Interviewer: The target is an FKBP-type peptidyl-prolyl cis-trans isomerase from Flavicella.

Target sequence: MRVSIFFLCFVFLYSCKDLEPRKPVNLPKKSELQQSIELNKQLFGYEQELIEQYIKLDTLYSYTNSHKGFWYSYIHKKEKGVTPVKGNTVTFEQEILALDGTVLYDKDRIGQRKYVVDKEHITKGLKEGIKLMKVGEEMKFIFSSFVAFRMNGDNEGIIRENEPVICKLKLIEINNN

Starting antibody Fv: VH: EVKLLESGPGLVAPSESLSITCTISGFSLDLSYVSWIRQPPGKGLEWLGVILALGLKFFNSLFKSRLSITRDNSKSQVFLEMDSLQTDDTAMYYCAKTTQLGTMDYWGQGTSVTVSS VL: EIVMTQSPKFMSTSIGDRVNITCKATQNVNKHLTWYQQKPGQSPQALIFLTSRRFTGVPARFTGSGSGTDFTLTINNVKSEDLADYFCLQSLQYLLTFGSGTKLEIK

Here is the predicted structure of the unmutated complex.
């Protein structure tokens, strides 16, 4: 009856913060469904234009369009090093902001996150964005909602539907196992 | 420092229109939103509407047919217009900086509007 | 439209007491609930956003809790300067809506 110790270790590994998209929390009535569809169409087109305006105004950074629904720039770039590949375990820190600078999640609230590249669930934006990073780099990402928290926002209910986010990432470590 | 200041007519005759100017400083209308709110004497707060970055607007359905919200980013001004005023439109009118979360984090001091013959 | 109902409408309390003001939404608003304080003759001032995060300069004796449809503002160790009207706001979706308000009086 010594199996209990191994189960505690597995539970410890699954205590990471849960920053994943979630299902809708409000089910609309029939008449409200039509109003919601019209509102969401307006907000979807608005998001694209808002991101373009943010990039235009943020002259301190030079953004590259990934053509995968996000843009990126370097806060602190490294000239040498390797980037993560499938199966690597990465450790990273992040801060998530609205485009107006409102802090949604600071790095103290999130803490360090571990992620096994292409082997665990994570937002599409982070999945692709992390692969661009070398250890020690800090990057500033602008994620469209489509590759971040989509139409339903995050599962803690802080990020609303159809909201783009700024994500400041620092890659701490890459482990081959 | 974030500041907002409302400027309005004070007294308006019934059936006439209301125009209020909100002058802002310390933040940019290019990425921030501005809401209009009113408070009838001795009563609660009524959200009237918002103008978002890029000019998209949402209005309280009770007022939508009578309201117009516009802005001039070069002058750092937002404008509220309301048509067909009645005596129950008497209130303190506020503009407020609204975050992309919808939170009204900074408010002007308000301007009193009285609708009377 | 999401209707926000506050309770109580009026509350009378003593300095040093703990006060709870509740706000109930007709629909789930996740954590998009803000509390405002309006002192007599003043504009509303933001106290708490995202249910539980205090704005800069707000004393630690103000705390917020809840999620979904049921939210509470707690004022610990009530002080004379807490005499005010208190309002909640939901901001999950436009048409933003305020609660009906709670008047706090100090005995």
């Amino acid at each position: 009856m010594r199996v209990s110790i191994f189960f505690l270790c597995f539970v410890f590994l699954y205590s990471c913060k849960d920053l994943e998209p979630r299902k809708p929390v409000n089910l609309p009535k029939k008449s409200e469904l039509q109003q919601s569809i019209e509102l969401n169409k307006q907000l979807f087109g608005y998001e694209q234009e808002l991101i373009e305006q943010y990039i235009k105004l943020d002259t301190l950074y030079s953004y590259t369009n990934s053509h995968k629904g996000f843009w990126y720039s370097y806060i602190h770039k490294k000239e040498k090093g390797v980037t993560p590949v499938k199966g690597n375990t990465v450790t990273f820190e992040q801060e998530i902001l609205a485009l107006d600078g409102t802090v949604l999640y600071d790095k103290d609230r999130i803490g360090q996150r571990k992620y096994v590249v292409d082997k665990e669930h994570i937002t599409k934006g982070l999945k692709e964005g992390i692969k661009l990073m070398k250890v020690g780099e800090e990057m500033k990402f602008i994620f469209s909602s489509f590759v971040a928290f989509r139409m339903n926002g995050d599962n803690e209910g802080i990020i609303r539907e159809n909201e783009p986010v700024i994500c400041k990432l620092k890659l701490i470590e890459i482990n081959n196992n | 420092e974030v500041k907002l200041l409302e400027s309005g007519p004070g007294l308006v005759a019934p059936s006439e229109s209301l125009s209020i100017t909100c002058t802002i400083s310390g933040f940019s209308l290019d990425l921030s939103y501005v809401s209009w709110i009113r408070q009838p004497p001795g009563k609660g707060l009524e959200w009237l509407g918002v103008i978002l970055a890029l000019g998209l607007k949402f209005f309280n359905s009770l007022f939508k047919s009578r309201l117009s919200i516009t802005r001039d980013n070069s002058k750092s001004q937002v404008f509220l217009e309301m048509d067909s005023l009645q005596t129950d439109d008497t209130a303190m009118y506020y503009c407020a900086k609204t975050t992309q979360l919808g939170t009204m984090d900074y408010w002007g001091q308000g301007t009193s509007v009285t609708v009377s013959s | 439209e999401i209707v926000m109902t506050q309770s109580p409408k009026f509350m009378s309390t003593s300095i040093g007491d703990r006060v709870n003001i509740t706000c109930k939404a007709t629909q789930n608003v996740n954590k998009h609930l803000t509390w405002y304080q309006q002192k007599p003759g003043q504009s509303p001032q933001a106290l708490i956003f995202l249910t539980s995060r205090r704005f800069t300069g707000v004393p630690a004796r103000f705390t917020g809790s809840g999620s979904g449809t049921d939210f509470t503002l707690t004022i610990n160790n009530v002080k004379s300067e807490d005499l005010a009207d208190y309002f909640c706001l939901q901001s999950l979706q436009y048409l933003l809506t305020f609660g009906s308000g709670t008047k706090l009086e100090i005995k």

Designer: All structures and binding outcomes here are computer predictions, not measurements.

Interviewer: Numbering each chain sequentially, what does heavy-chain Leu52→Val + Leu54→Tyr + Gly102→Ile do?

Designer: Both leucines touch the target's helical Tyr46, Leu54 also meets Glu49, Leu50 and Gln53, and Gly102 grazes target Arg160. Predicted binding is much weaker. Ile102 reaches Arg160, but both other replacements lose Tyr46, suggesting a loosened hold on the helix.

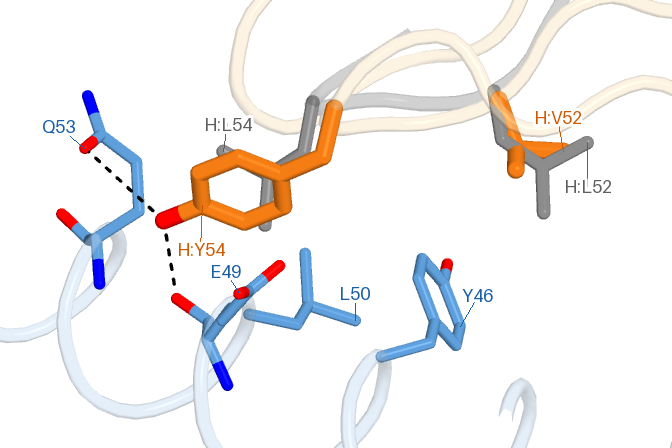
Heavy-chain Leu52→Val + Leu54→Tyr near target Tyr46 and Leu50, with old side chains gray, new ones orange and target residues blue. Throughout, dashed lines are the polar contacts of just the one model drawn; the discussion ignores those that don't recur across predictions.

Interviewer: What about heavy-chain Tyr33→Arg + Thr99→Val with light-chain His32→Gln + Ser91→Gly?

Designer: The heavy-chain pair only brush the target. His32 hydrogen-bonds to the target backbone at Gly157 and Ile158, and Ser91's backbone bonds to Arg160. This scores far below the starting design. No reliable placement emerges, so contacts cannot explain it.

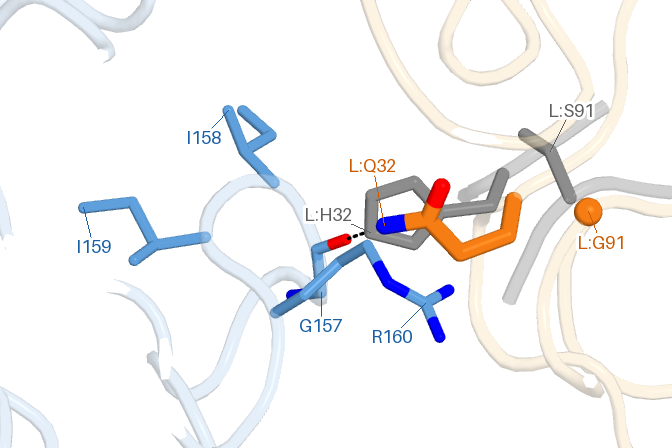
Light-chain His32→Gln + Ser91→Gly beside target Gly157, Ile158 and Arg160.

Interviewer: And heavy-chain Leu31→Tyr + Gln100→Phe + Leu101→Asp?

Designer: Leu31 rests against target Tyr54 and Leu57, Gln100 bonds to Leu99, Asp100 and Arg160, and Leu101 touches Thr102 and Leu104. The combination is predicted to be severely damaging. Its geometry is uncertain, though aspartate may be unwelcome near the target's Leu104 and acidic Glu163.

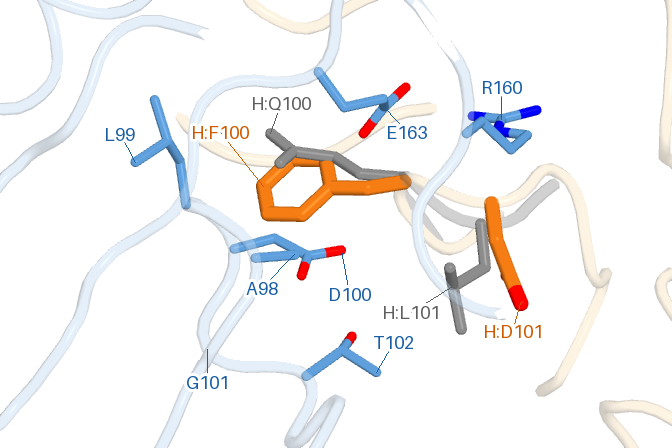
Heavy-chain Gln100→Phe + Leu101→Asp overlaid on the earlier pose, near target Asp100, Arg160 and Glu163.

Interviewer: How does heavy-chain Asp30→Ser + Leu54→Val + Gly102→Ser with light-chain Asn28→Pro fare?

Designer: Asp30 contacts target Gln53 and Leu57, Leu54 lies along that helix, and the others make glancing contacts. It is expected to reduce affinity. Ser102 bonds to Arg160, but Ser30 loses its bond to Gln53 and Val54 no longer reaches that residue. Shorter side chains probably cover the helix less well.

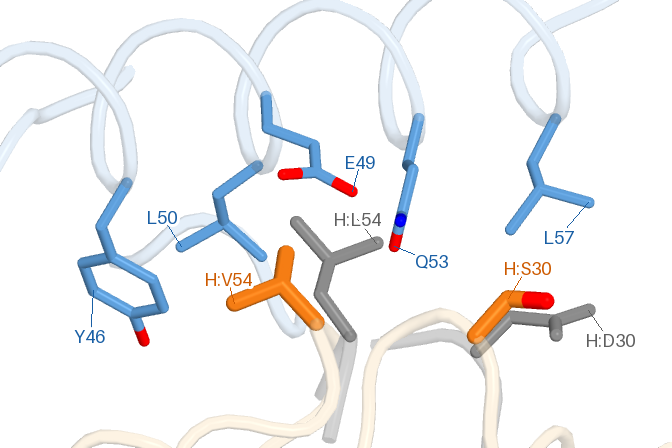
Heavy-chain Asp30→Ser + Leu54→Val beside target Tyr46, Gln53 and Leu57.

Interviewer: Take heavy-chain Ser32→Arg with light-chain Arg53→Phe + Ser91→Trp + Tyr94→Gln.

Designer: Ser32 has no stable contact, Arg53 hydrogen-bonds to the target backbone at Val103 and Leu104, Ser91 bonds to Arg160, and Tyr94 skims it. These changes are predicted to diminish binding sharply, leaving no dependable pose. Phenylalanine cannot supply arginine's side-chain hydrogen bonds, which may contribute.

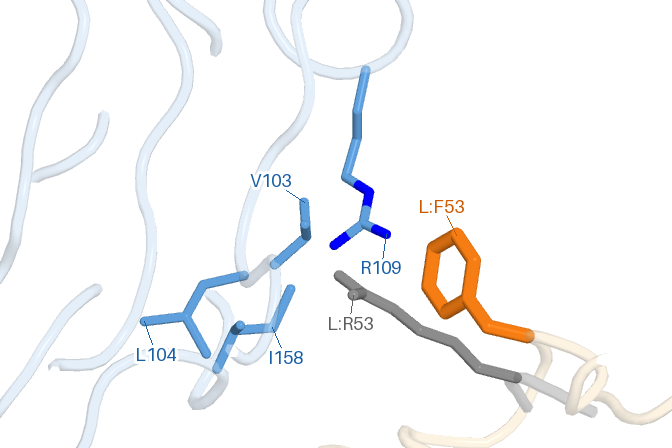
Light-chain Arg53→Phe near target Val103, Leu104 and Arg109.

Interviewer: What comes of heavy-chain Phe58→Lys + Leu101→Ile with light-chain Leu50→Arg?

Designer: Phe58 touches target Leu39 and Leu43, Leu101 meets Thr102 and Leu104, and Leu50 meets Ile158. Predicted binding is far weaker, so the starting design remains the current lead. The docking is unresolved, but placing charges against greasy patches is plausibly costly.

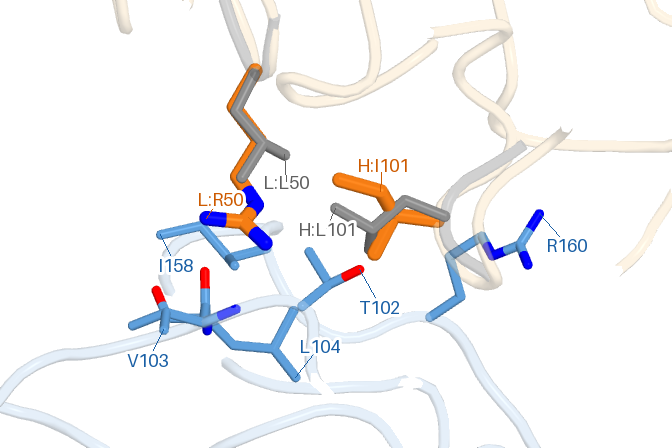
Heavy-chain Leu101→Ile and light-chain Leu50→Arg overlaid on the earlier pose, near target Leu104 and Ile158.

Interviewer: And heavy-chain Gln100→Leu + Leu101→Arg with light-chain His32→Tyr?

Designer: Gln100 and Leu101 contact the target loop from Leu99 to Leu104, while His32 engages Gly157, Ile158 and Arg160. This scores above the start and becomes the current lead.

In a shifted pose, Arg101 still touches Leu104, bonds to Ile158's backbone and forms a salt bridge with Glu163, probably offsetting repulsion from Arg160. Leu100 keeps the backbone bonds, Tyr32 lies against Ile158 and Arg160, and light-chain Lys31 pairs with target Glu156. The changes share the credit.

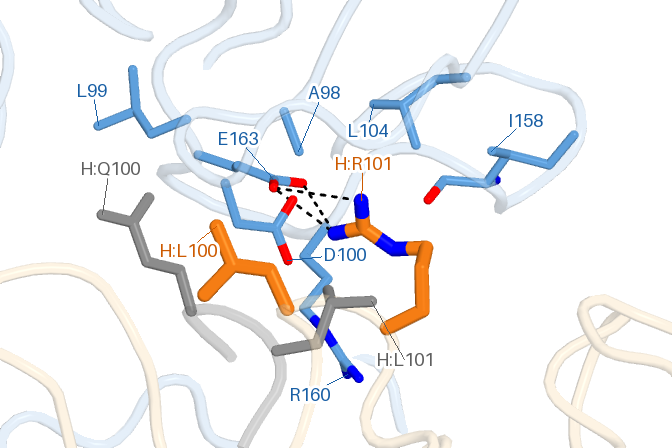
Heavy-chain Gln100→Leu + Leu101→Arg among target Asp100, Leu104, Ile158 and Glu163.

Interviewer: From there, what about heavy-chain Leu54→Met + Leu100→Lys with light-chain Lys31→His + Leu50→Arg?

Designer: Leu54 sits against target Tyr46, Glu49 and Leu50, and Leu100 against Ala98, Leu99 and Asp100. Lys31 pairs with Glu156, and the binder's Leu50 grazes Ile158. The set is expected to reduce affinity greatly. Without a trustworthy pose the cause is unclear, though Leu50→Arg again accompanies a steep drop.

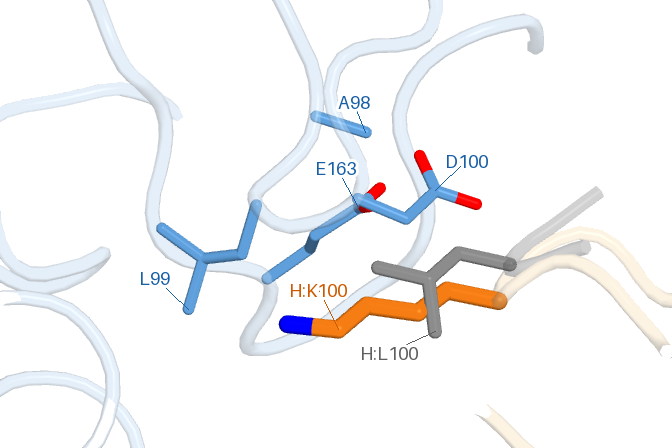
Heavy-chain Leu100→Lys overlaid on the earlier pose, near target Ala98, Leu99 and Asp100.

Interviewer: Consider heavy-chain Leu54→Phe with light-chain Asn30→Lys + Lys31→Arg.

Designer: Leu54 and Lys31 have those same partners, and Asn30 brushes target Gly157. Predicted binding is stronger, making this the current lead. Phe54 adds target Leu43 to its contacts, so the ring may cover more hydrophobic surface. Lys30 makes no lasting contact, and Arg31 loses the salt bridge and nears target Arg109, so neither offers an obvious explanation.

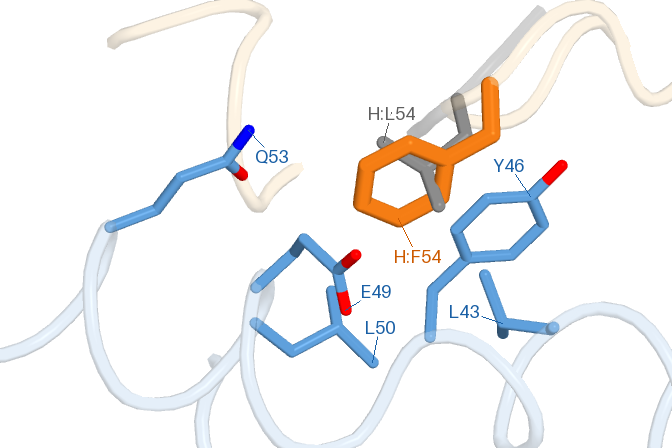
Heavy-chain Leu54→Phe beside target Leu43, Tyr46 and Leu50, with the old binder overlaid on the new pose.

Interviewer: What does heavy-chain Leu29→Phe + Met104→Leu with light-chain Leu92→Ser do?

Designer: Neither heavy-chain residue steadily contacts the target, and Leu92 only skims its Arg160. The design scores below the current lead. Ser92 gains a backbone bond to Arg160, but the pose moves: heavy-chain Leu52 and Leu56 lose target Leu39, and Phe54 loses Leu43. Changes away from the interface may have reshaped the loops.

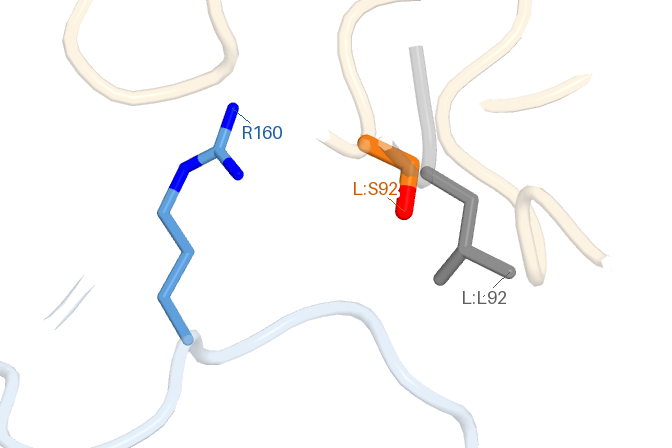
Light-chain Leu92→Ser beside target Arg160.

Interviewer: And heavy-chain Ala53→Pro + Leu100→Phe with light-chain Leu92→Ser + Gln93→Ser?

Designer: Ala53 has no consistent partner. Leu100 touches target Phe44 and Asp100, Leu92 grazes Arg160, and Gln93 meets Leu33. Together the changes are predicted to boost binding, and they carry forward.

Pro53 meets target Leu50, Phe100 contacts Leu99 and Asp100, and the light-chain Ser91 and Ser92 backbones bond to Arg160. Helix and loops both seem better held. Phe100 and Ser92 also appear in lower-scoring designs, so context evidently matters.

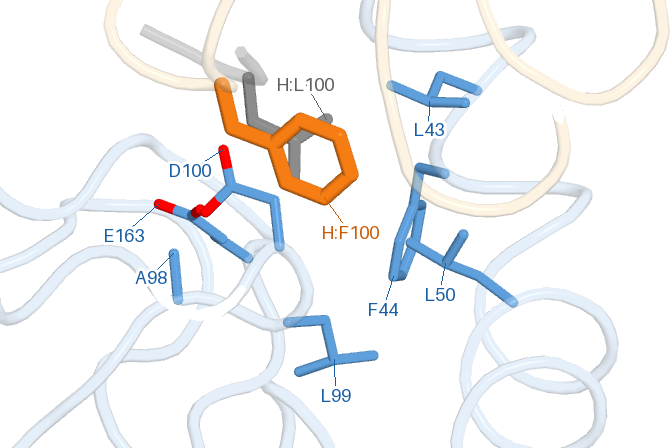
Heavy-chain Leu100→Phe near target Phe44, Leu99 and Asp100.

Interviewer: How about heavy-chain Arg101→Met with light-chain Asn28→Tyr + Arg31→Phe?

Designer: Arg101 engages target Leu104, Ile158 and Glu163, Asn28 has no steady partner, and Arg31 brushes Glu156 and Ile158. This is predicted to be highly damaging. The pose shifts, with Phe31 touching Glu156. Met101 contacts Leu104 and Ile158 but cannot form the Glu163 salt bridge, a likely cost.

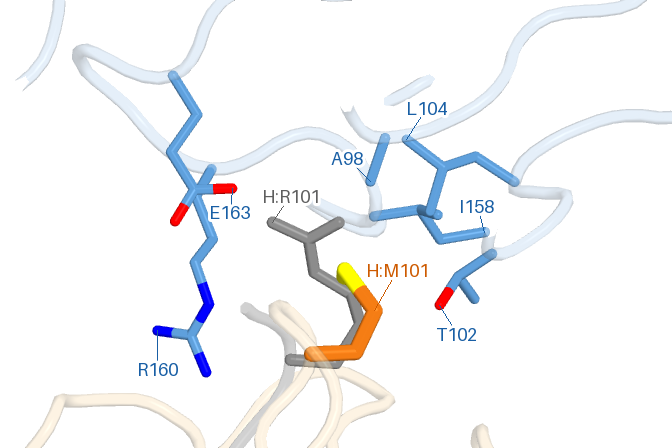
Heavy-chain Arg101→Met among target Leu104, Ile158 and Glu163.

Interviewer: What happens with heavy-chain Tyr33→Leu + Phe54→Ile + Phe58→Ser?

Designer: Tyr33 skims target Leu43, Phe54 spans the helix from Leu43 to Gln53, and Phe58 touches Gln35, Ser36 and Leu39. The changes are predicted to be tolerated, scoring about level, and the current lead stays. All make less contact, with Ile54 keeping Tyr46 and Glu49. Heavy-chain Ser28 and Leu52 gain target Leu57 and Leu43, respectively, perhaps compensating.

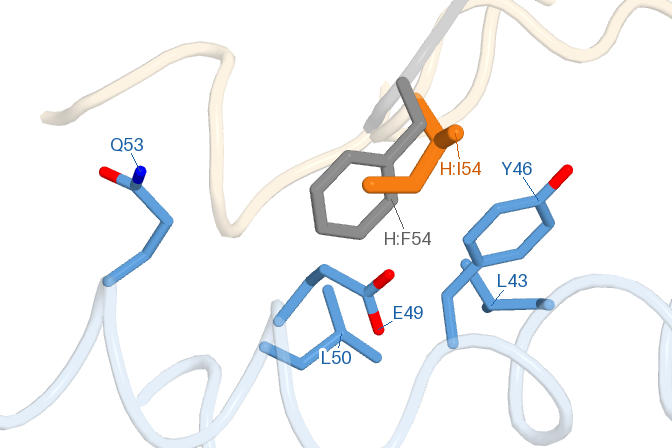
Heavy-chain Phe54→Ile beside target Leu43, Tyr46 and Glu49.

Interviewer: And heavy-chain Asp30→Trp + Arg101→Met with light-chain Ser91→Gly?

Designer: Asp30 touches target Gln53, Arg101 pairs with Glu163, and Ser91's backbone bonds to Arg160. Predicted binding is much weaker. Trp30 adds Leu57 and Gly91 keeps the backbone bond, so suspicion falls again on Met101 and the missing salt bridge, although that change never occurs alone.

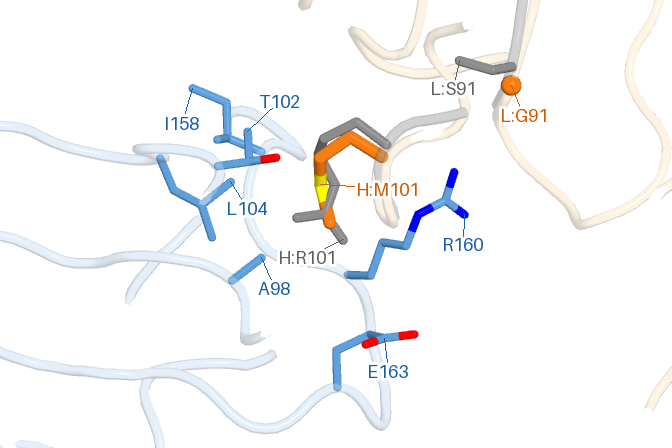
Heavy-chain Arg101→Met and light-chain Ser91→Gly near target Leu104, Arg160 and Glu163.

Interviewer: Which design comes out best overall?

Designer: The one carrying heavy-chain Ala53→Pro + Leu54→Phe + Gln100→Phe + Leu101→Arg and light-chain Asn30→Lys + Lys31→Arg + His32→Tyr + Leu92→Ser + Gln93→Ser. It scores far above the start, with a confidently modelled interface.

Its sequence: VH: EVKLLESGPGLVAPSESLSITCTISGFSLDLSYVSWIRQPPGKGLEWLGVILPFGLKFFNSLFKSRLSITRDNSKSQVFLEMDSLQTDDTAMYYCAKTTFRGTMDYWGQGTSVTVSS VL: EIVMTQSPKFMSTSIGDRVNITCKATQNVKRYLTWYQQKPGQSPQALIFLTSRRFTGVPARFTGSGSGTDFTLTINNVKSEDLADYFCLQSSSYLLTFGSGTKLEIK

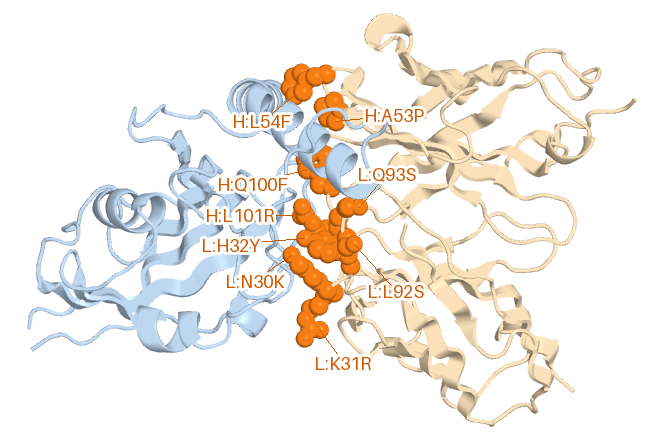
The final complex, with target pale blue, binder pale orange and changed side chains as orange spheres.

Interviewer: So what does this target want from a binder?

Designer: The predictions favor hydrophobic side chains along the target's Leu39-to-Leu57 helical face, supplied by heavy-chain Leu31, Leu52, Pro53, Phe54 and Leu56. Rings at heavy-chain 54 and 58 appear optional.

At the target's loops, they favor leucine or phenylalanine at heavy-chain 100 and especially arginine at 101, which reaches Glu163. Light-chain Tyr32 and Arg53 offer hydrogen bonds to the target backbone, while the backbone at light-chain 91 and 92 holds Arg160.

They disfavor giving up heavy-chain Arg101, placing arginine at light-chain 50 beside target Ile158, and accepting a new hydrogen bond at the expense of helix contact. Because changes come in groups, each preference remains an inference.